# Fitting a minibinder to a SpoOB helical domain

How does a small protein grip a surface where oily and polar groups sit side by side? Hydrophobic side chains benefit from being covered, but charges and backbone groups give up water at a cost unless they find new partners. A site on the SpoOB alpha-helical domain-containing protein from Lentibacillus poses this problem to a 72-residue minibinder.

The binding verdicts here are computed from structures that are themselves predicted, and nothing is measured.

Target sequence: MDDKDVIELLRHYRHDLMNHLQIVQGYLSMGKTDKVQVKLKAYMEELQEEGKLIHLNVPAFALSILQFNFLHTNFRLTYHIHTENEKLASVDQLLAERCQNVMKEIKKAADEMALYELDVHLYDADSDTLELEVAVSGKLADERSFMQTMENMGHDVTVHYQDEKIKCTVSIPCKRGG

Starting binder: MRTILLFIKRFGPSEELHKVWAPLMEILKLQMKGLTGSDEYQRRLQEAYQILKDYFGPEIITFEKVKRMVEE

Structure prediction before any mutation:
């Protein structure tokens, strides 16, 4: 990621923050203090989740997640970090590449005119394995082809249909330090 | 168009977000055809404005703001 890409990401974050503040100011000017409280709480919780992502020391993965919504306007990505493992730096590139490959295949199967929800979870599966879960909500143009493609990506990737979502799970080996 | 898609996507998963998506996609199709002066374009723009105003309120959403974001 070069300096130009860093500046563009900062521009997007700046505009996003200004939009949040304008919404809060609008609710305040209407006297809707309950909506002000709800919006501030939601934004603070989002920043807390972002802090967890940043503290994992996985910059390539973190940038893939943080840039996604700005890069792909017909997707709404949310993420949740359930691991406090501090030794993930050695798997950053593998984690980023697997995440990007899953997202690439989802994007290929998507209709550009439809809105999709992506829900990304990162958690400890066991003592030596990290698990990345990507769930997509919305009607993919060719779900059968997509699921077949995902099943062929490798034994570390599973895909299944659950709760009207397609869930892709990627197992990432990670060693605990001693 | 990008501006309004990023705006609405950021401010919550709601049934209104999914409802406003359809008129926004019709506006996009009309933009790609160069039909931004058509009656259909104005009707879809008013439709999107009304959905957003009902959700966010008149202090946050004005027709001019929606038109600007759609065309930016």
């Amino acid at each position: 990621m070069d300096d130009k890409d860093v500046i563009e990401l900062l521009r997007h974050y700046r505009h996003d923050l200004m939009n949040h503040l304008q919404i809060v100011q609008g609710y305040l000017s209407m006297g809707k203090t309950d909506k002000v409280q709800v919006k501030l709480k939601a934004y603070m919780e989002e920043l807390q989740e972002e802090g967890k992502l940043i503290h994992l020391n996985v910059p390539a993965f973190a940038l893939s997640i943080l840039q996604f919504n700005f890069l792909h306007t017909n997707f709404r990505l949310t993420y949740h970090i359930h691991t406090e493992n501090e030794k993930l730096a050695s798997v950053d590139q593998l984690l980023a590449e697997r995440c990007q490959n899953v997202m690439k295949e989802i994007k290929k199967a998507a209709d550009e005119m439809a809105l999709y929800e992506l829900d990304v979870h990162l958690y400890d599966a066991d003592s030596d394995t990290l698990e990345l879960e990507v769930a997509v909500s919305g009607k993919l143009a060719d779900e059968r082809s997509f699921m077949q493609t995902m099943e062929n990506m490798g034994h570390d990737v599973t895909v299944h249909y659950q709760d009207e979502k397609i869930k892709c799970t990627v197992s990432i080996p990670c060693k605990r330090g001693g | 168009m990008r501006t309004i898609l990023l705006f609405i996507k950021r401010f919550g998963p709601s049934e209104e977000l999914h409802k406003v998506w359809a008129p926004l996609m019709e506006i996009l199709k009309l933009q790609m055809k160069g039909l931004t002066g058509s009656d259909e374009y104005q009707r879809r723009l008013q439709e999107a404005y009304q959905i957003l105003k009902d959700y966010f309120g008149p202090e946050i959403i004005t027709f001019e703001k929606v038109k600007r974001m759609v065309e930016e």

A script chooses the substitutions, all in the binder. Each variant is built from and compared with the baseline, the best design so far.

## 1. Arg10→Ser + Phe11→Gln

Binding-wise, this variant is predicted to be improved. In the binder's first helix, Arg10 gives up salt bridges to target Asp16 and Glu46, while Ser10 makes a backbone hydrogen bond to target His20. Phe11 lay against target Asn19, His20 and Ile23; Gln11 loses that packing but still hydrogen-bonds to target Lys39. Smaller, neutral polar groups may suit this patch, though neither substitution can take sole credit. Both carry forward.

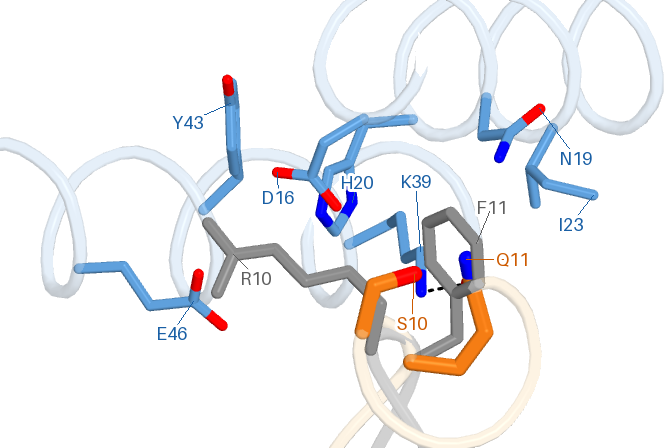
Arg10→Ser and Phe11→Gln near target Asp16, His20 and Lys39, with old side chains gray, new ones orange and target residues blue. The close-ups each come from a single predicted structure, whose polar contacts are dashed; a bond that most other predictions lack is treated as absent in the text.

## 2. Leu6→Glu + Glu59→Phe

Predicted affinity after this pair is sharply reduced. In the baseline, Leu6 rests against target Phe70 and loop residue Glu59 against target Met30. The variant cannot be placed reliably, so its contacts are unknown. A charge beside an aromatic ring is one plausible cost.

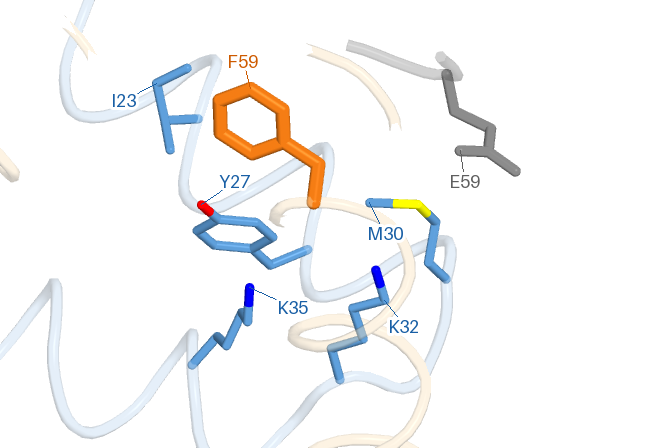
Glu59→Phe, overlaid on the baseline pose, near target Tyr27, Met30 and Lys35.

## 3. Phe7→Asp + Glu59→Trp

Should these substitutions be adopted, the target is expected to be held far more weakly. Binder Phe7 normally covers target Asn19 and Ile23, a job for which a short, charged aspartate seems poorly suited. No dependable complex emerges, and the bulky tryptophan at binder position 59 could also contribute.

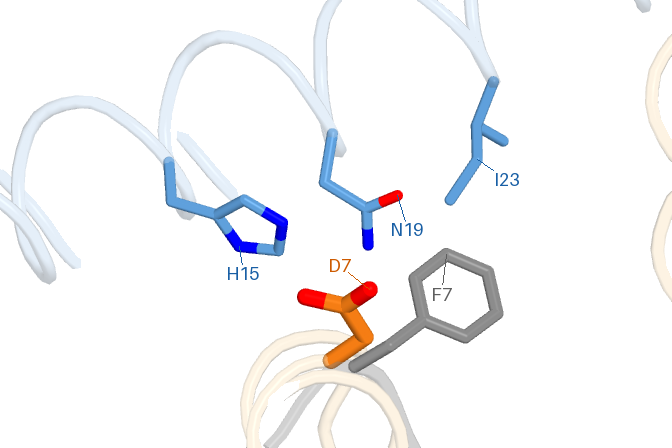
Phe7→Asp beside target His15, Asn19 and Ile23.

## 4. Met25→Ile + Ile60→Val

Given this pair, the model would expect greatly diminished binding. Binder Met25 meets target Met113, while Ile60 lies across target Gly26, Tyr27 and Met30. Both replacements stay hydrophobic, yet the variant's placement becomes uncertain. Shape and reach may matter at one or both positions.

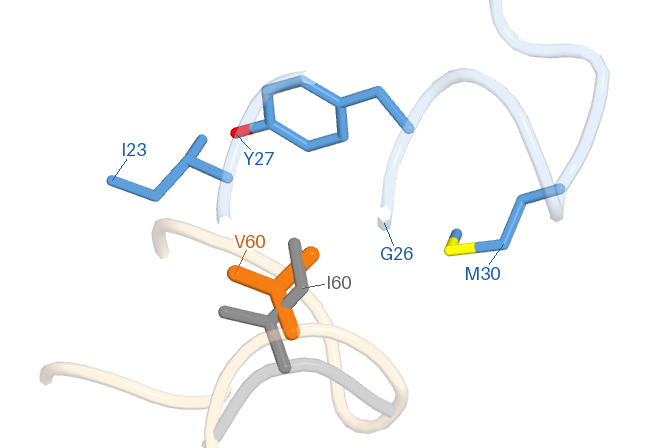
Ile60→Val beside target Ile23, Gly26, Tyr27 and Met30.

## 5. Arg2→Gly + Ile60→Pro

These substitutions appear to impair predicted binding severely. Pro60 keeps the isoleucine's target neighbours, but Gly2 loses the arginine's hydrogen bonds to target His12 and the Phe70 backbone, along with its contact with Thr73. Binder Lys9 also sheds some packing. This points toward position 2 without clearing the proline.

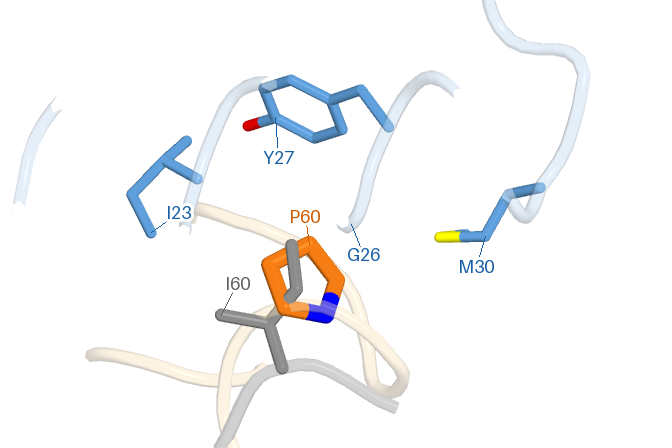
Ile60→Pro beside target Gly26, Tyr27 and Met30.

## 6. Lys9→Leu + Gly12→Glu

In modelled binding, this variant is heavily impaired. Binder Lys9 donates hydrogen bonds to the target backbone at Asn69, His72 and Phe75, which a leucine side chain cannot do. Gly12 only grazes target Arg76. Losing the lysine seems the likelier cause, although there is no trustworthy arrangement to inspect.

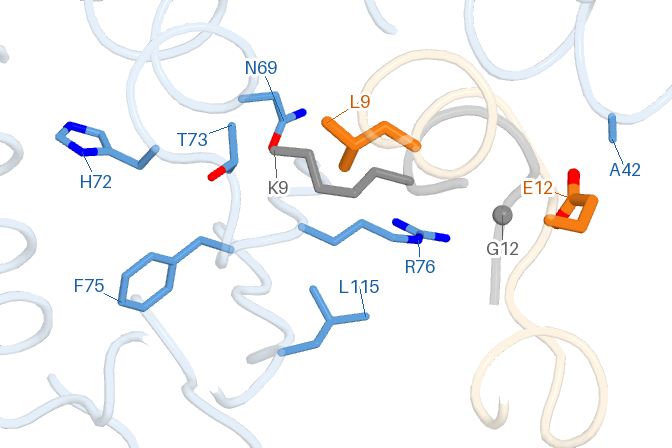
Lys9→Leu and Gly12→Glu, overlaid on the baseline pose, near target Asn69, His72, Phe75 and Arg76.

## 7. Phe7→Lys

Computed affinity after this lone substitution is much reduced. The ring that covered target Asn19 and Ile23 is gone, and the binder finds no convincing position. Here the loss belongs to position 7 alone, suggesting that a flexible, charged chain cannot stand in for a broad nonpolar face.

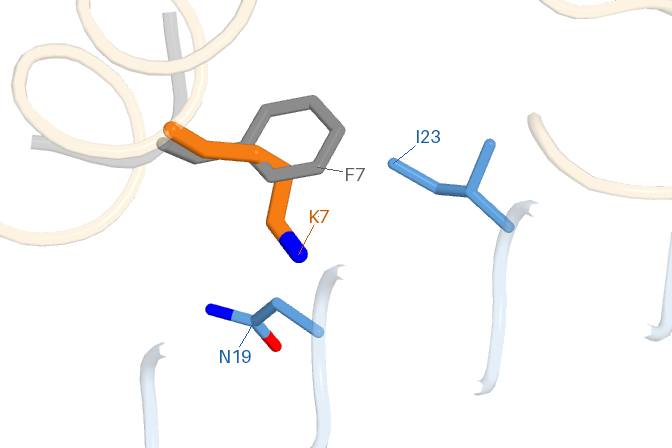
Phe7→Lys beside target Asn19 and Ile23.

## 8. Arg2→His + Leu6→Asn

With this pair adopted, the predicted hold on the target is weaker. His2 still reaches target Thr73 but lacks the arginine's hydrogen bonds. Asn6 merely brushes target Asn69 and Phe70, whereas leucine sat against the Phe70 ring. Binder Ser10 also loses its bond to target His20, so the first helix may be less well seated.

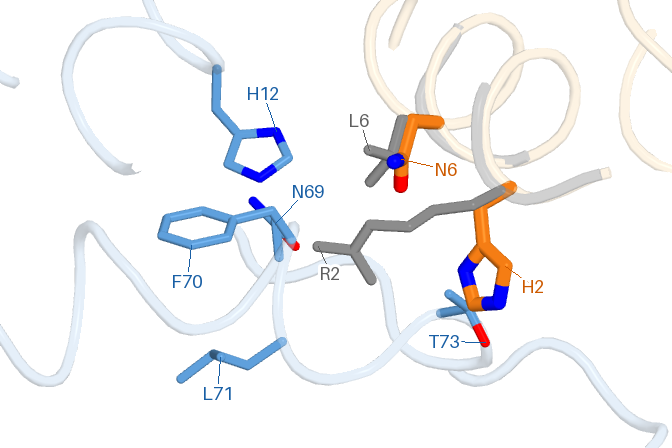
Arg2→His and Leu6→Asn near target His12, Asn69, Phe70 and Thr73.

## 9. His18→Trp

Given His18→Trp, the model expects diminished binding. This second-helix position keeps its contact with target Leu115 and adds Arg76, while binder Lys9 loses touch with that same leucine. The larger ring may disturb nearby packing, but the contacts offer no firm explanation.

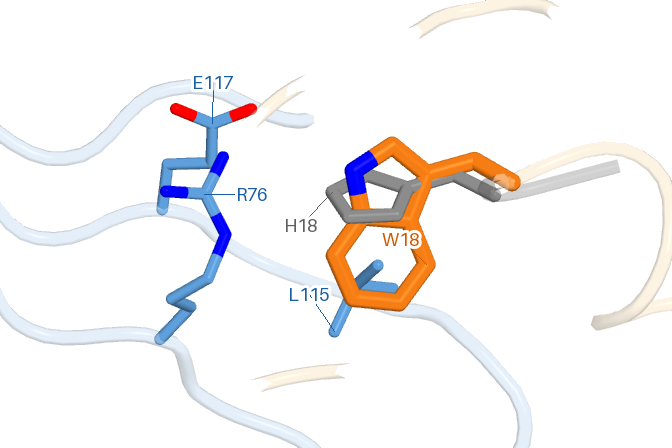
His18→Trp beside target Arg76, Leu115 and Glu117.

## 10. Glu59→Met + Ile60→Leu

This pair appears to weaken modelled binding greatly. Both original loop residues touch target Met30, with Ile60 also covering Gly26 and Tyr27, and the variant has no reliable bound structure. Leucine differs from isoleucine only in branching, so either that shape or the glutamate may matter, or both.

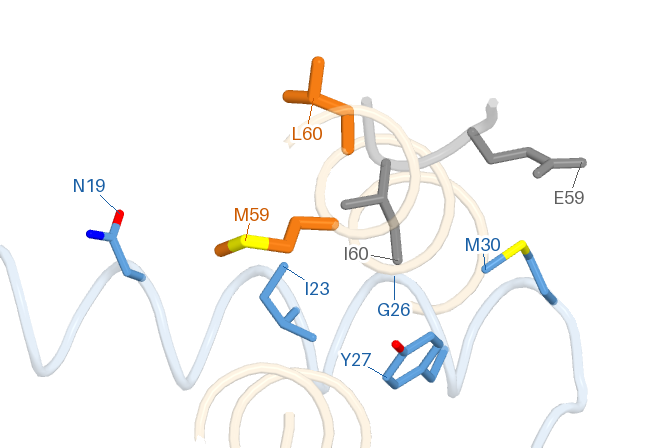
Glu59→Met and Ile60→Leu, overlaid on the baseline pose, near target Gly26, Tyr27 and Met30.

## 11. Phe7→Tyr + Tyr55→His

Binding-wise, the prediction is essentially unchanged. Tyr7 stays against target Asn19, though no longer Ile23, and His55 skims target Tyr27 and Lys35 as its predecessor did. Keeping an aromatic ring at binder position 7 may explain the tolerance. Neither substitution is retained.

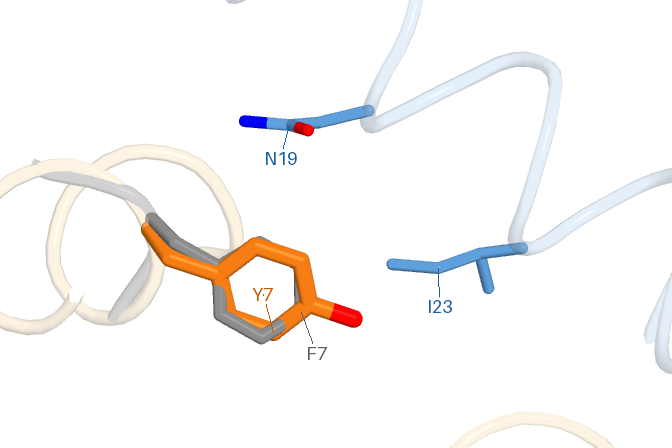
Phe7→Tyr beside target Asn19 and Ile23.

## 12. Gly12→Asn + Glu59→Asn

Expected affinity after this pair is about the same. Asn12 remains at the fringe of the interface, and Asn59 preserves the contact with target Met30, suggesting that the glutamate's charge is dispensable. New hydrogen bonds elsewhere, to target Arg76 and Glu117, bring no clear benefit, and the baseline stands.

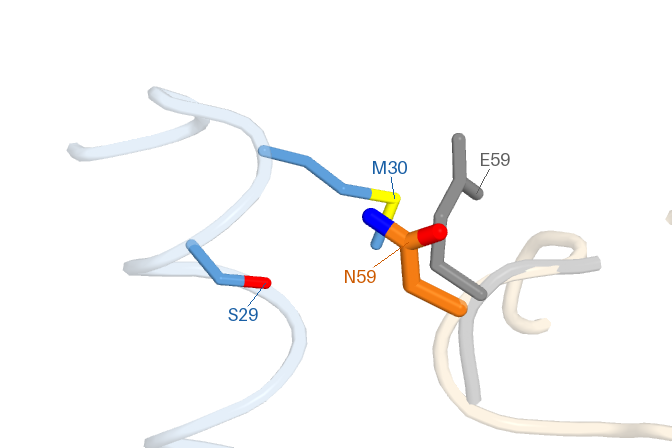
Glu59→Asn beside target Ser29 and Met30.

## 13. Arg2→Met

Should Arg2→Met be adopted, the target is predicted to be held far more weakly. Methionine keeps the contact with target Thr73 but cannot reproduce the hydrogen bonds to His12 and the Phe70 backbone. Binder Leu5 also slips off target Thr73. Arginine's polar tip therefore seems to supply something that length alone cannot.

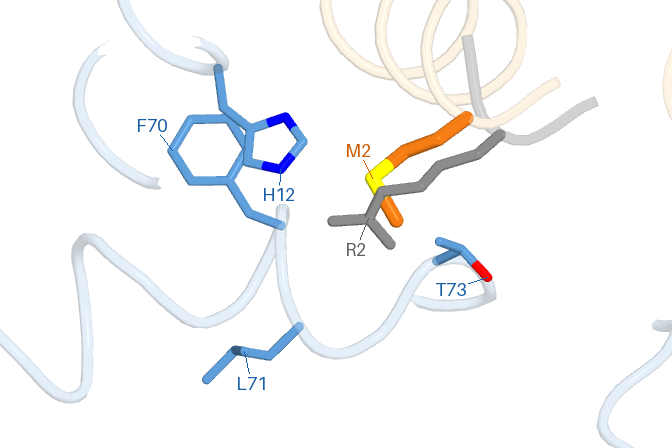
Arg2→Met beside target His12, Phe70 and Thr73.

## 14. Glu16→Ile

Given Glu16→Ile, the model would expect greatly improved binding. Neither residue touches the target consistently, so direct contacts do not explain it. Elsewhere, binder Gln11 gains hydrogen bonds to target Asp16 and His20 and contact with Asn19, while binder Lys9 loses some packing. Isoleucine might alter how the binder's helices settle. This becomes the baseline.

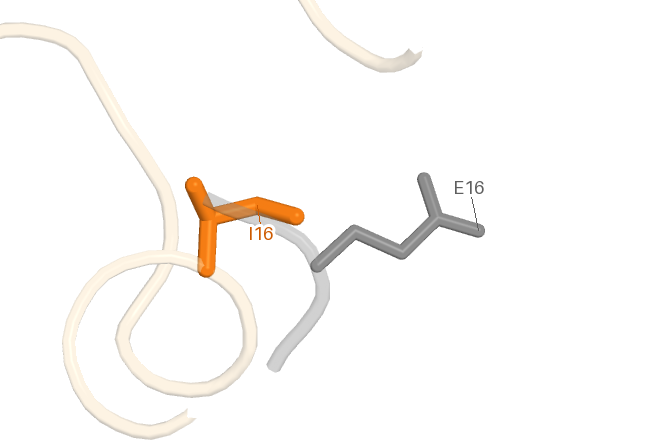
Glu16→Ile in the binder, with no target residue near enough to draw.

## 15. Gly12→Gln + Trp21→Ser

These substitutions appear to impair computed binding severely. Binder Trp21 spreads over target Asn74, Met113, Ala114 and Leu115 and hydrogen-bonds to the Met113 backbone. Serine is too small to fill that space, making it a stronger suspect than the peripheral Gln12. The new complex is too uncertain to confirm this.

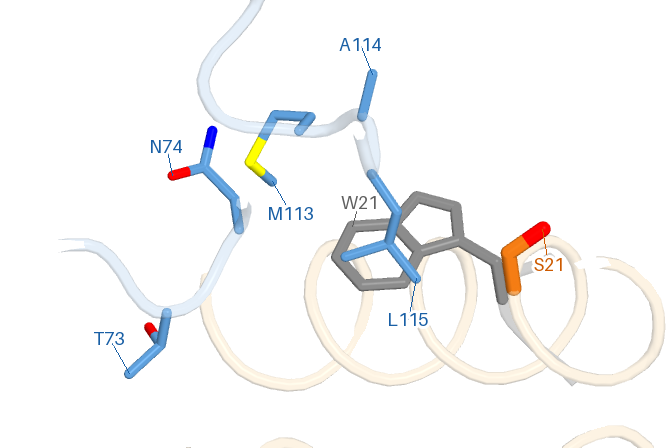
Trp21→Ser near target Asn74, Met113, Ala114 and Leu115.

## 16. Phe7→Ser + His18→Arg

In predicted binding, this variant is strongly impaired. It removes the ring over target Asn19 and Ile23, along with a histidine that touches target Leu115 and now hydrogen-bonds to Glu117. No credible docking results. The missing ring fits the earlier pattern at position 7, but Arg18 may share the blame.

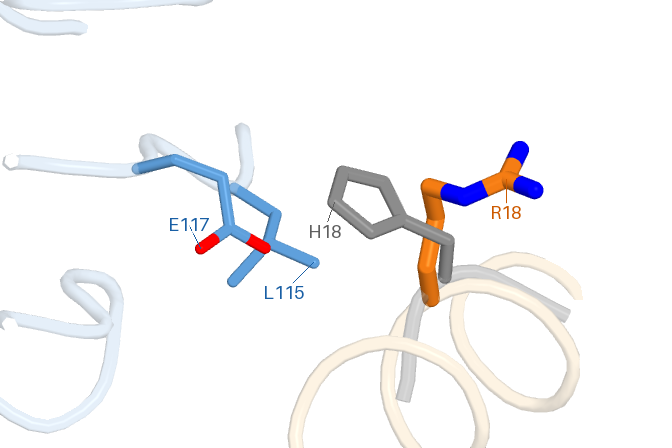
His18→Arg, overlaid on the baseline pose, beside target Leu115 and Glu117.

## 17. Gly12→Leu + Leu28→His

Modelled affinity after this pair is improved. Where glycine hardly met target Arg76, Leu12 forms a backbone hydrogen bond, and His28 takes over the contact with target Met113. Binder Leu6 gains contact with target His12, although binder Gln11 loses its bond to target Asp16. A shifted loop could explain the gain, but the substitutions are not tested separately. Both join the baseline.

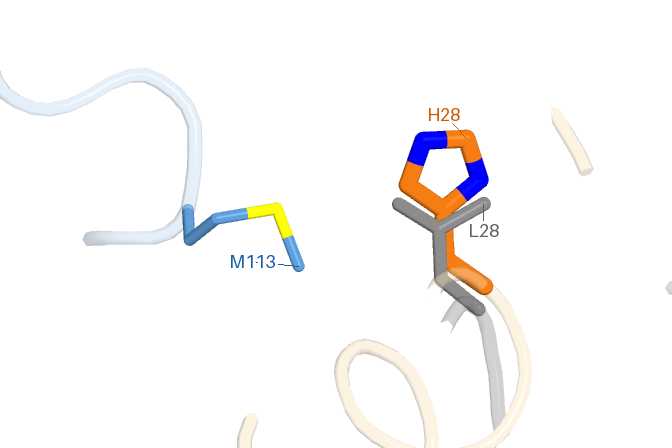
Leu28→His beside target Met113.

## 18. Leu17→Lys + Glu59→Trp

With these adopted, the expected hold on the target is far weaker. Binder Leu17 lies against target Arg76 and Leu115. Lys17 gains a salt bridge to target Glu117 but brings its positive charge close to Arg76, and repulsion may outweigh the attraction. Trp59 still touches target Met30, yet its bulk could also be costly.

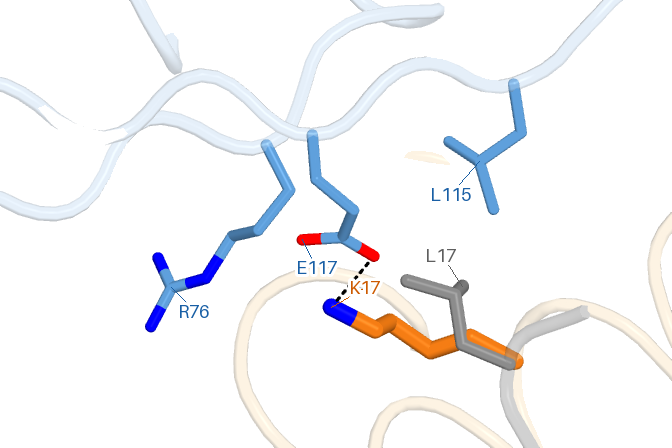
Leu17→Lys beside target Arg76, Leu115 and Glu117.

## What this target wants

The best design carries Arg10→Ser + Phe11→Gln + Gly12→Leu + Glu16→Ile + Leu28→His. It has a confidently modelled interface and is predicted to bind far better than the start.

Final binder: MRTILLFIKSQLPSEILHKVWAPLMEIHKLQMKGLTGSDEYQRRLQEAYQILKDYFGPEIITFEKVKRMVEE

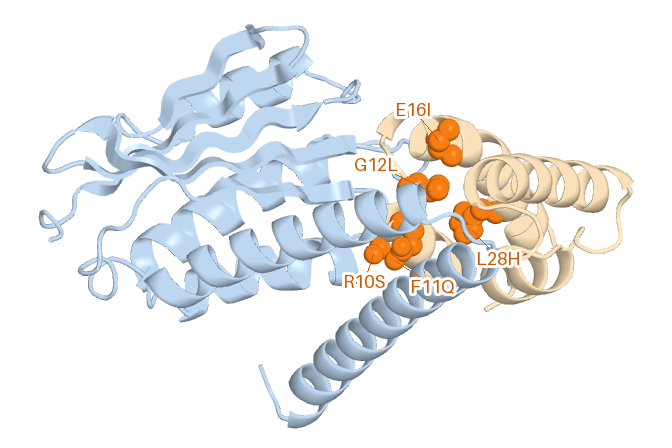
The final complex, with the target pale blue, the binder pale orange and side chains that differ from the start as orange spheres.

Along the binder's first helix, the predictions favor hydrogen-bond donors that reach the target backbone: Arg2 and, on less direct evidence, Lys9. Between them they favor an aromatic ring at position 7, by target Asn19 and Ile23, and probably a nonpolar Leu6 against target Phe70. Neutral, polar Ser10 and Gln11 together suit the region around target His20.

In the second helix, the predictions favor keeping Leu17, His18, Trp21 and Met25 over the target's Met113 to Leu115 loop, though only His18 is tested alone. Binder Ile16 is strongly preferred to glutamate despite making no steady target contact. In the later binder loop, Ile60 is the safest choice against target Gly26 and Tyr27, with polar glutamate or asparagine at position 59.

The predictions argue against removing Arg2's polar tip, putting a charge at position 7 or enlarging His18 to tryptophan. Paired substitutions add more tentative warnings against shrinking Trp21, reshaping Ile60, making position 59 hydrophobic or placing lysine at position 17, next to target Arg76.